Biochemist: The target is a bacterial D,D-heptose 1,7-bisphosphate phosphatase. Where does our 72-residue minibinder sit on it?

The target sequence is MKKRYKTIFLDRDGTLNFDPGYISNVKNFKFYNFTFDALKLFNSAGSNFCIITNQSGIARGIIKPNELDQINDFIKNSFKKNKLNLLDIYYCPDHPDNPSKFRKPNTGMFEMAIKDHGFEIKSSLMIGDNFCDIIAGNRLGIDTMLVLTGKGKEVNNSKKIKPTFVAKNILVGAKSVLGIK

The starting binder is SSNLSPATTRDIREIIQAARNADDALSEVVYAAREYLKEGSERDLEMIAFIARRARRHAEEVEEYVRKVREN

Here is the predicted structure of the unmutated complex.
Amino acid sequence: MKKRYKTIFLDRDGTLNFDPGYISNVKNFKFYNFTFDALKLFNSAGSNFCIITNQSGIARGIIKPNELDQINDFIKNSFKKNKLNLLDIYYCPDHPDNPSKFRKPNTGMFEMAIKDHGFEIKSSLMIGDNFCDIIAGNRLGIDTMLVLTGKGKEVNNSKKIKPTFVAKNILVGAKSVLGIK
Amino acid sequence: SSNLSPATTRDIREIIQAARNADDALSEVVYAAREYLKEGSERDLEMIAFIARRARRHAEEVEEYVRKVREN
């Protein structure tokens, strides 16, 4: 199916970048080599981007807030270098034992993004590698893409999780959604 | 710095990371279990089962690295 989205909501770890767990030093943050090729395809189709990420490393004391700021600055600069419109980065610092409405699969970060940037939710896609990404998108009533990087192969074995698209990685997913070879 | 070899230091750091990843997975199991108590959803049970297997794989990684340390 060929479809265009005005806003792509992006998970970070396991979707855009390798996920070794609890990335604190920016030098350990590594985009996949296909990430920006995928984002350029979506951008050429008219999409803007918003990152929505759970970062429990903050509440756990593993990641300092200034370390996450450095990673976020690196990401923002990387999007700018590639001429991509990153609307914002939303992160939730909560420990999973005390989740707020902002922690995926709750939808609070998405709702904040919509309020902050005034875009239409119905023309949005959520791309992620984990249960929480797909469930959040389902709760919002938007299309979802499960990528098989990160945790995605395990999630794809689920009979109860119903993504709109499944793709080996975000580049394969972008080509499939957009009808590109 | 420590008196450990670079290889041993690296392997011990991998143990710490794998243990942290197992802990993260078990916290997500607890979250899914609490959601199950609210509604009894088969989705939550499925998540518990899959995420528990992830925790087990991380614990197996710890054992692998212990063997590597012993070989150093």

Structural biologist: Two binder helices cover a site made largely of loops, with prolines, basic side chains and a hydrophobic patch. All structures and outcomes here are model predictions, not experimental measurements.

Biochemist: Taking that binder as the parent sequence, what does Glu46 to His do?

Structural biologist: It underperforms badly in silico. Glu46, on binder helix 2, hydrogen-bonds to target Ser158 and the backbone of Lys159 and Lys160. The variant has no reliable placement, perhaps because histidine cannot accept those bonds as a carboxylate does.

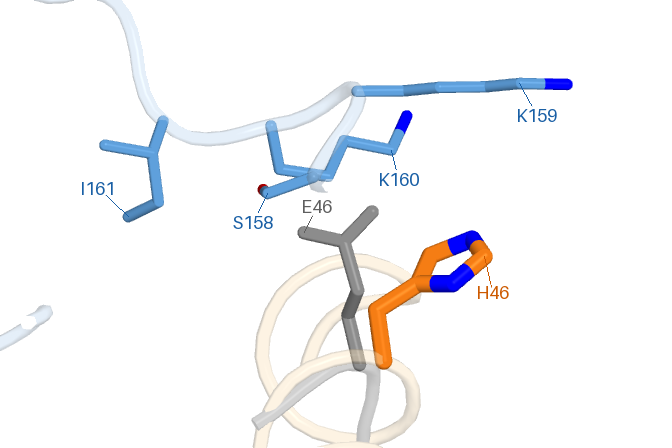
Glu46 to His, overlaid on the parent pose, with the old side chain gray, the new one orange, and target Ser158, Lys159, Lys160 and Ile161 blue. The close-ups each come from a single predicted structure, whose polar contacts are dashed; a bond that most other predictions lack is treated as absent in the text.

Biochemist: What about Arg20 to Leu, Tyr31 to His and Glu46 to Val together?

Structural biologist: That variant underperforms. On the parent's helix 1, Arg20 rests against target Tyr22, and Tyr31 against target Pro99 and Pro105. Valine cannot supply Glu46's side-chain hydrogen bonds, but the new pose is uncertain and no edit can be blamed alone.

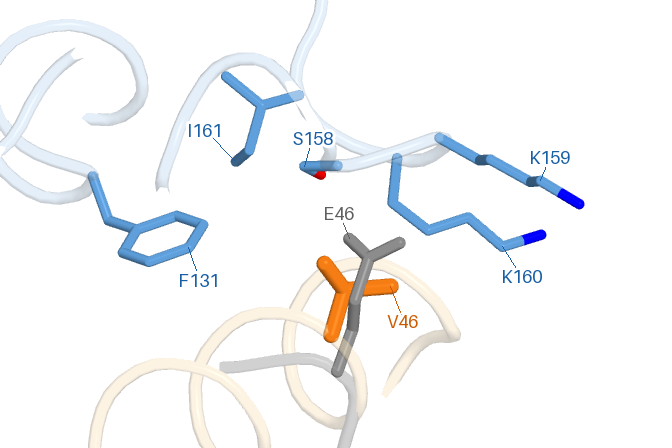
Glu46 to Val, overlaid on the parent pose near target Phe131, Ser158 and Lys160.

Biochemist: And Ser27 to Gly, Tyr31 to Arg and Met47 to Gln?

Structural biologist: Together they underperform by a wide margin, with no dependable pose. In the parent sequence, Ser27 hydrogen-bonds to target Arg60, and Met47 covers the target's hydrophobic Phe131 and Ile135. Glycine may loosen the helix, while the other edits put polar groups against nonpolar surfaces.

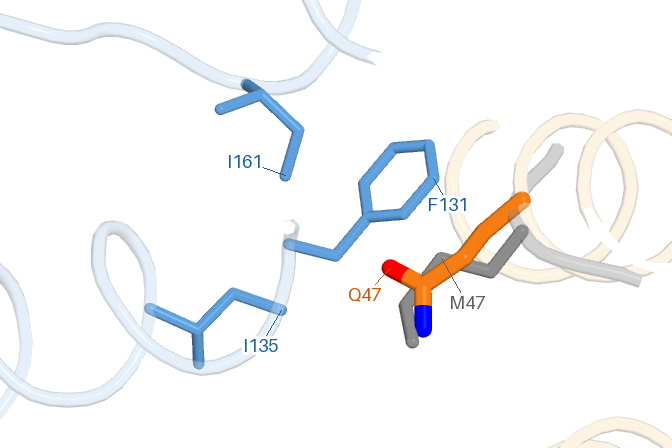
Met47 to Gln, overlaid on the parent pose near target Phe131, Ile135 and Ile161.

Biochemist: How does Arg43 to Leu fare?

Structural biologist: It outperforms in silico and becomes the parent sequence. Arg43, on helix 2, lies against target Ile135, Lys160 and Ile161, with its charge close to target Arg139. Leucine nestles against target Phe131 and Ile135, probably suiting that patch while relieving repulsion. Elsewhere, binder Glu28 trades target Arg103 for Asn130 and Lys151.

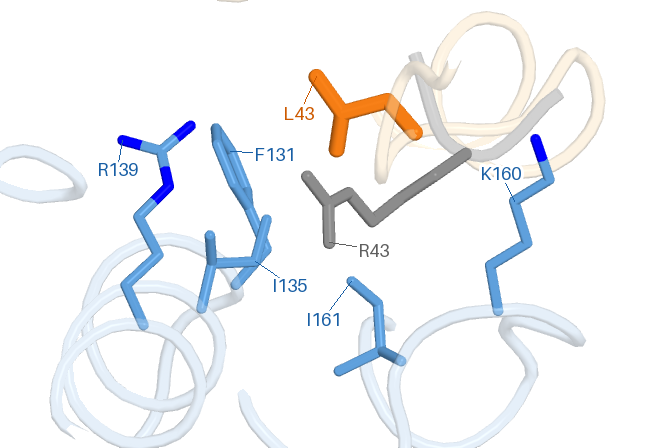
Arg43 to Leu among target Phe131, Ile135, Arg139 and Lys160.

Biochemist: What happens with Thr9 to Val, Arg20 to Asn and Tyr31 to Arg?

Structural biologist: The variant heavily underperforms and cannot be placed with confidence. Thr9 has no consistent target contact, whereas Arg20 now meets target Tyr22 and Ile62, and Tyr31 meets target Pro105 and Phe131. Losing that packing could matter, though the effects are not separated.

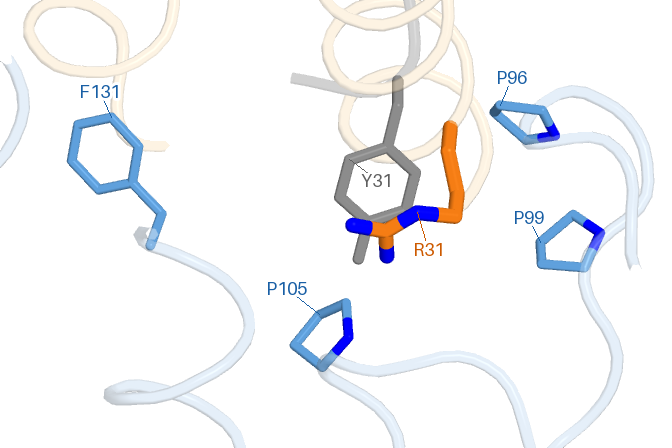
Tyr31 to Arg beside target Pro96, Pro99, Pro105 and Phe131.

Biochemist: And Leu43 to Phe?

Structural biologist: Phenylalanine outperforms leucine, so this is the new parent sequence. The ring keeps target Ile135 and reaches Pro105 in place of Phe131, while binder Tyr31 shifts from target Phe131 back to Pro99. The position seems to welcome hydrophobic side chains of different shapes.

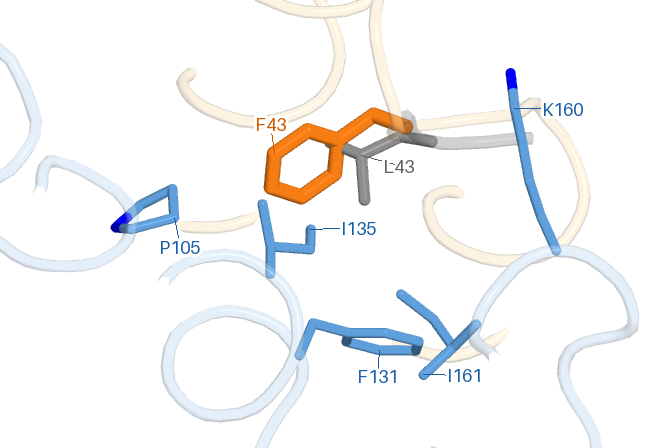
Leu43 to Phe near target Pro105, Phe131 and Ile135.

Biochemist: What does Arg20 to Asn do alone?

Structural biologist: It underperforms in silico. Asparagine still touches target Tyr22 and Ile62, but nearby binder Gln17 loses its hydrogen bond to the backbone of target Gly21. The longer arginine may steady this region, and a new salt bridge from binder Glu35 to target Arg139 apparently does not compensate.

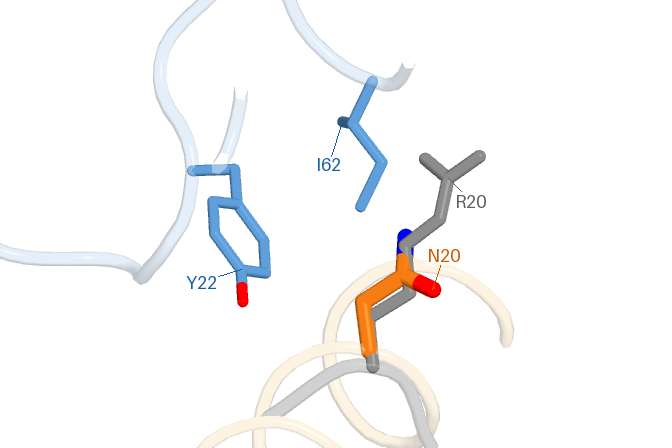
Arg20 to Asn beside target Tyr22 and Ile62.

Biochemist: How about Asp44 to Ala?

Structural biologist: That edit underperforms sharply, leaving no trustworthy pose. Asp44, on helix 2, lies against target Lys160. Its negative charge may complement the lysine, but this contact hardly explains so large an effect.

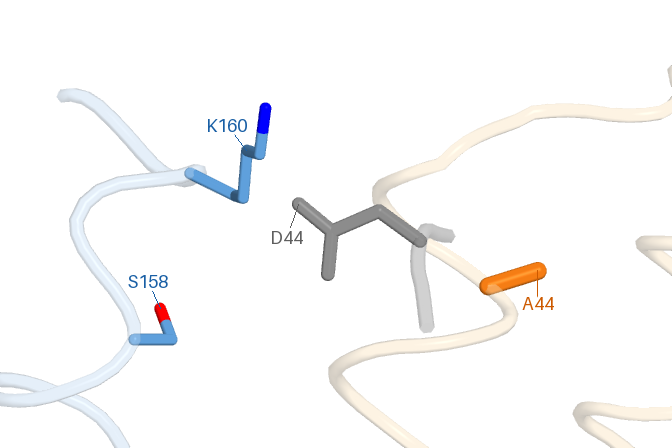
Asp44 to Ala near target Ser158 and Lys160.

Biochemist: What comes of Asp24 to Glu, Phe43 to Leu and Ile51 to Tyr?

Structural biologist: The combination outperforms in silico, and all three edits enter the parent sequence. On helix 1, Glu24 keeps aspartate's hydrogen bond to target Tyr22, adds one to Ser56, and forms salt bridges with Arg60 and Arg103, plausibly through its longer reach. On helix 2, position 51 exchanges packing against target Phe131 for a hydrogen bond to Asn130, while binder Leu43 contacts target Phe131, Ile135 and Lys160. The credit belongs to the set, so it does not show that leucine is preferable to phenylalanine.

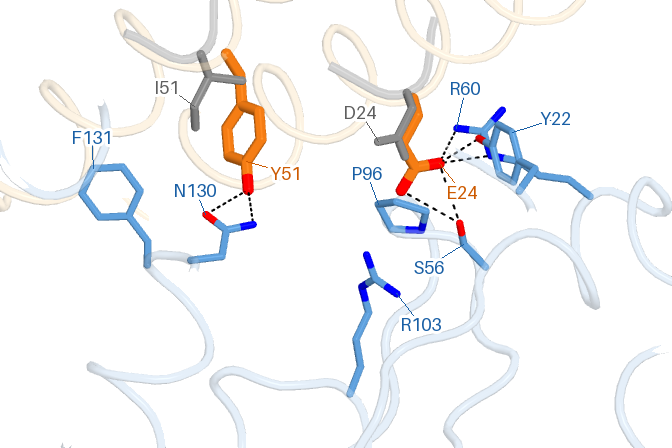
Asp24 to Glu and Ile51 to Tyr with target Tyr22, Ser56, Arg60, Arg103, Asn130 and Phe131.

Biochemist: And Glu24 to Arg, Tyr31 to Asn and Leu43 to Arg?

Structural biologist: This variant greatly underperforms, and its placement is unresolved. In the parent pose, Arg24 would face target Arg60 and Arg103, and binder Arg43 would return near target Arg139. Repulsion is a likely contributor, as is removing Tyr31's ring from the target prolines.

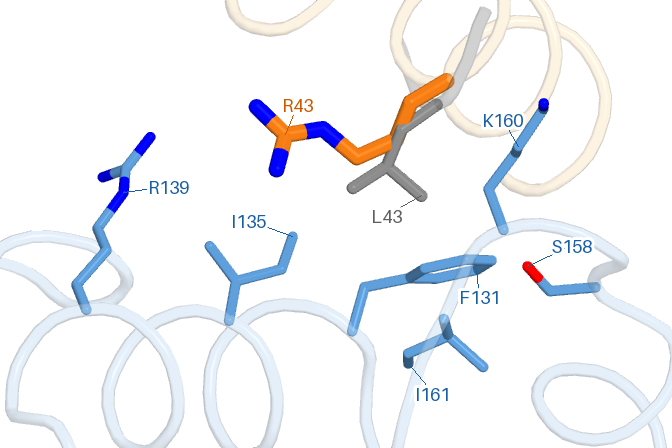
Leu43 to Arg, overlaid on the parent pose near target Phe131, Ile135, Arg139 and Lys160.

Biochemist: What about Arg54 to Gln?

Structural biologist: It performs about level with the parent sequence, which stays unchanged. Arg54, on helix 2, leans on target Lys151 despite their like charges, whereas glutamine only grazes it. Reduced repulsion and reduced packing may cancel.

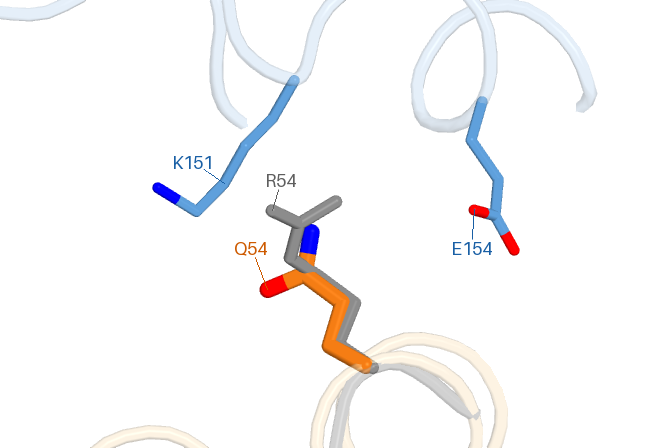
Arg54 to Gln beside target Lys151 and Glu154.

Biochemist: And Ser27 to Ala?

Structural biologist: Alanine underperforms in silico. It preserves the contact with target Pro96 but loses the hydrogen bond to Arg60, which suggests that serine's hydroxyl matters here.

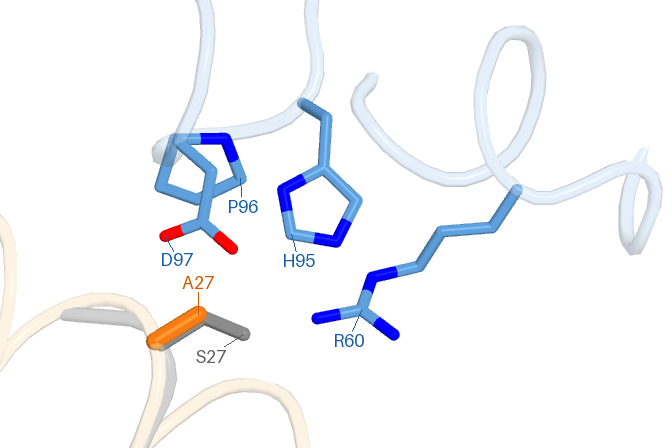
Ser27 to Ala near target Arg60, His95, Pro96 and Asp97.

Biochemist: How do Arg20 to Phe, Glu24 to Tyr and Arg53 to Asn fare?

Structural biologist: They underperform severely. Phe20 retains packing with target Tyr22 and Ile62, but binder Tyr24 gives up glutamate's polar network and simply rests on target Pro96. On helix 2, Asn53 loses arginine's salt bridge to target Glu154. Binder Gln17 also loses its bonds to the backbone of target Pro20 and Gly21. Any of these losses could contribute.

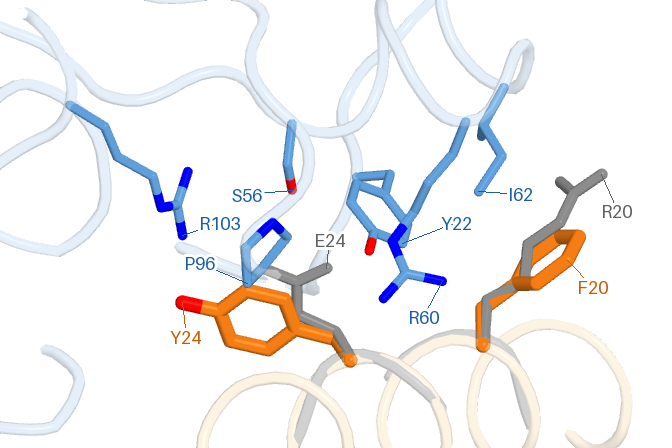
Glu24 to Tyr and Arg20 to Phe with target Tyr22, Arg60, Ile62, Pro96 and Arg103.

Biochemist: What about Ser27 to Gly, Tyr31 to Arg and Arg54 to Gln?

Structural biologist: In silico, that set underperforms. Gly27 lacks the hydrogen bond to target Arg60, and binder Arg31 keeps target Pro99 but loses Pro105. These changes seem to outweigh the new contacts, including a hydrogen bond from binder Gln54 to target Glu154.

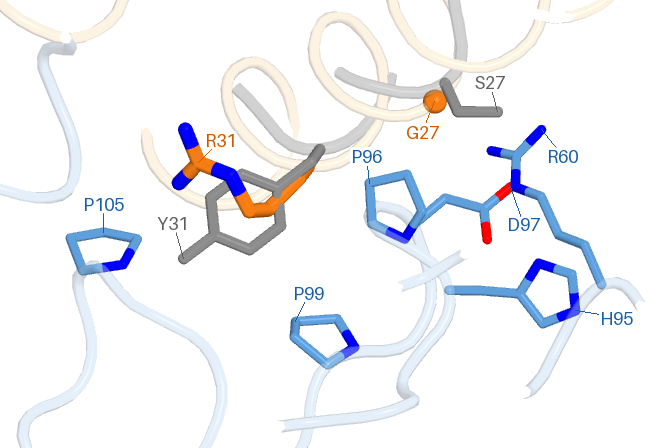
Tyr31 to Arg and Ser27 to Gly near target Arg60, Pro96, Pro99 and Pro105.

Biochemist: And Arg20 to Lys, Ser27 to Thr and Glu46 to Asp?

Structural biologist: The variant underperforms by a large margin, although each edit is conservative. Lys20 and Thr27 keep their predecessors' contacts. The shorter Asp46 still bonds to target Ser158 and gains Phe131, but loses Lys160 and the Lys159 backbone. Binder Arg34 also loses its bond to the backbone of target Asp97. Reach at position 46 may matter, though this variant does not isolate it.

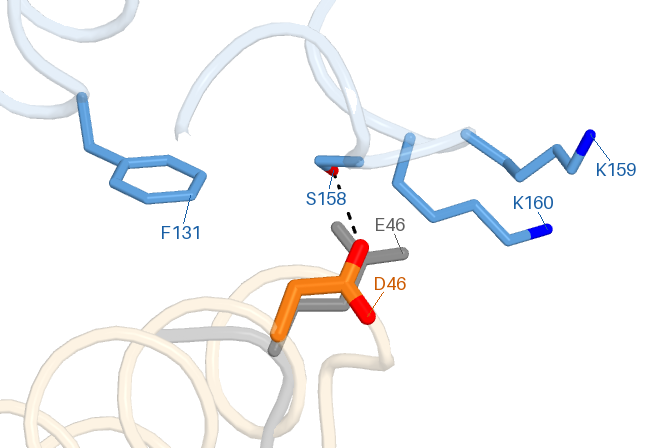
Glu46 to Asp beside target Phe131, Ser158, Lys159 and Lys160.

Biochemist: Which design is best overall?

Structural biologist: The one that differs from the start by Asp24 to Glu, Arg43 to Leu and Ile51 to Tyr. It far outperforms the starting binder in silico, and its interface is confidently predicted.

Its sequence is SSNLSPATTRDIREIIQAARNADEALSEVVYAAREYLKEGSELDLEMIAFYARRARRHAEEVEEYVRKVREN

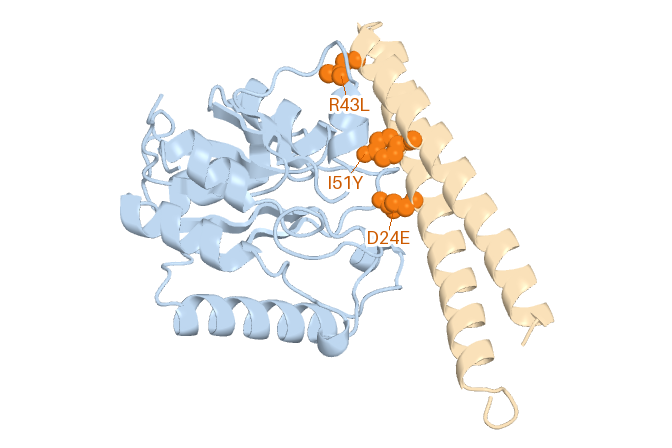
The whole final complex, with the target pale blue, the binder pale orange, and the changed side chains Glu24, Leu43 and Tyr51 as orange spheres.

Biochemist: So what does this target want from a binder?

Structural biologist: On helix 1, the predictions favor a long arginine at 20 against target Tyr22 and Ile62, glutamate at 24 reaching target Arg60 and Arg103, serine's hydroxyl at 27, and tyrosine at 31 over target Pro99 and Pro105. On helix 2, they favor leucine or phenylalanine at 43 and methionine at 47 on the hydrophobic patch, aspartate at 44, glutamate at 46 for the target loop around Ser158, and tyrosine at 51 toward target Asn130. The preferences at 24, 31, 47 and 51 rest only on combined edits, while 54 tolerates glutamine.

The predictions disfavor positive charge at 43 and probably 24, where target arginines are close. They also argue against removing the hydroxyl at 27 or the acids at 44 and 46, and against assuming that similar side chains are interchangeable.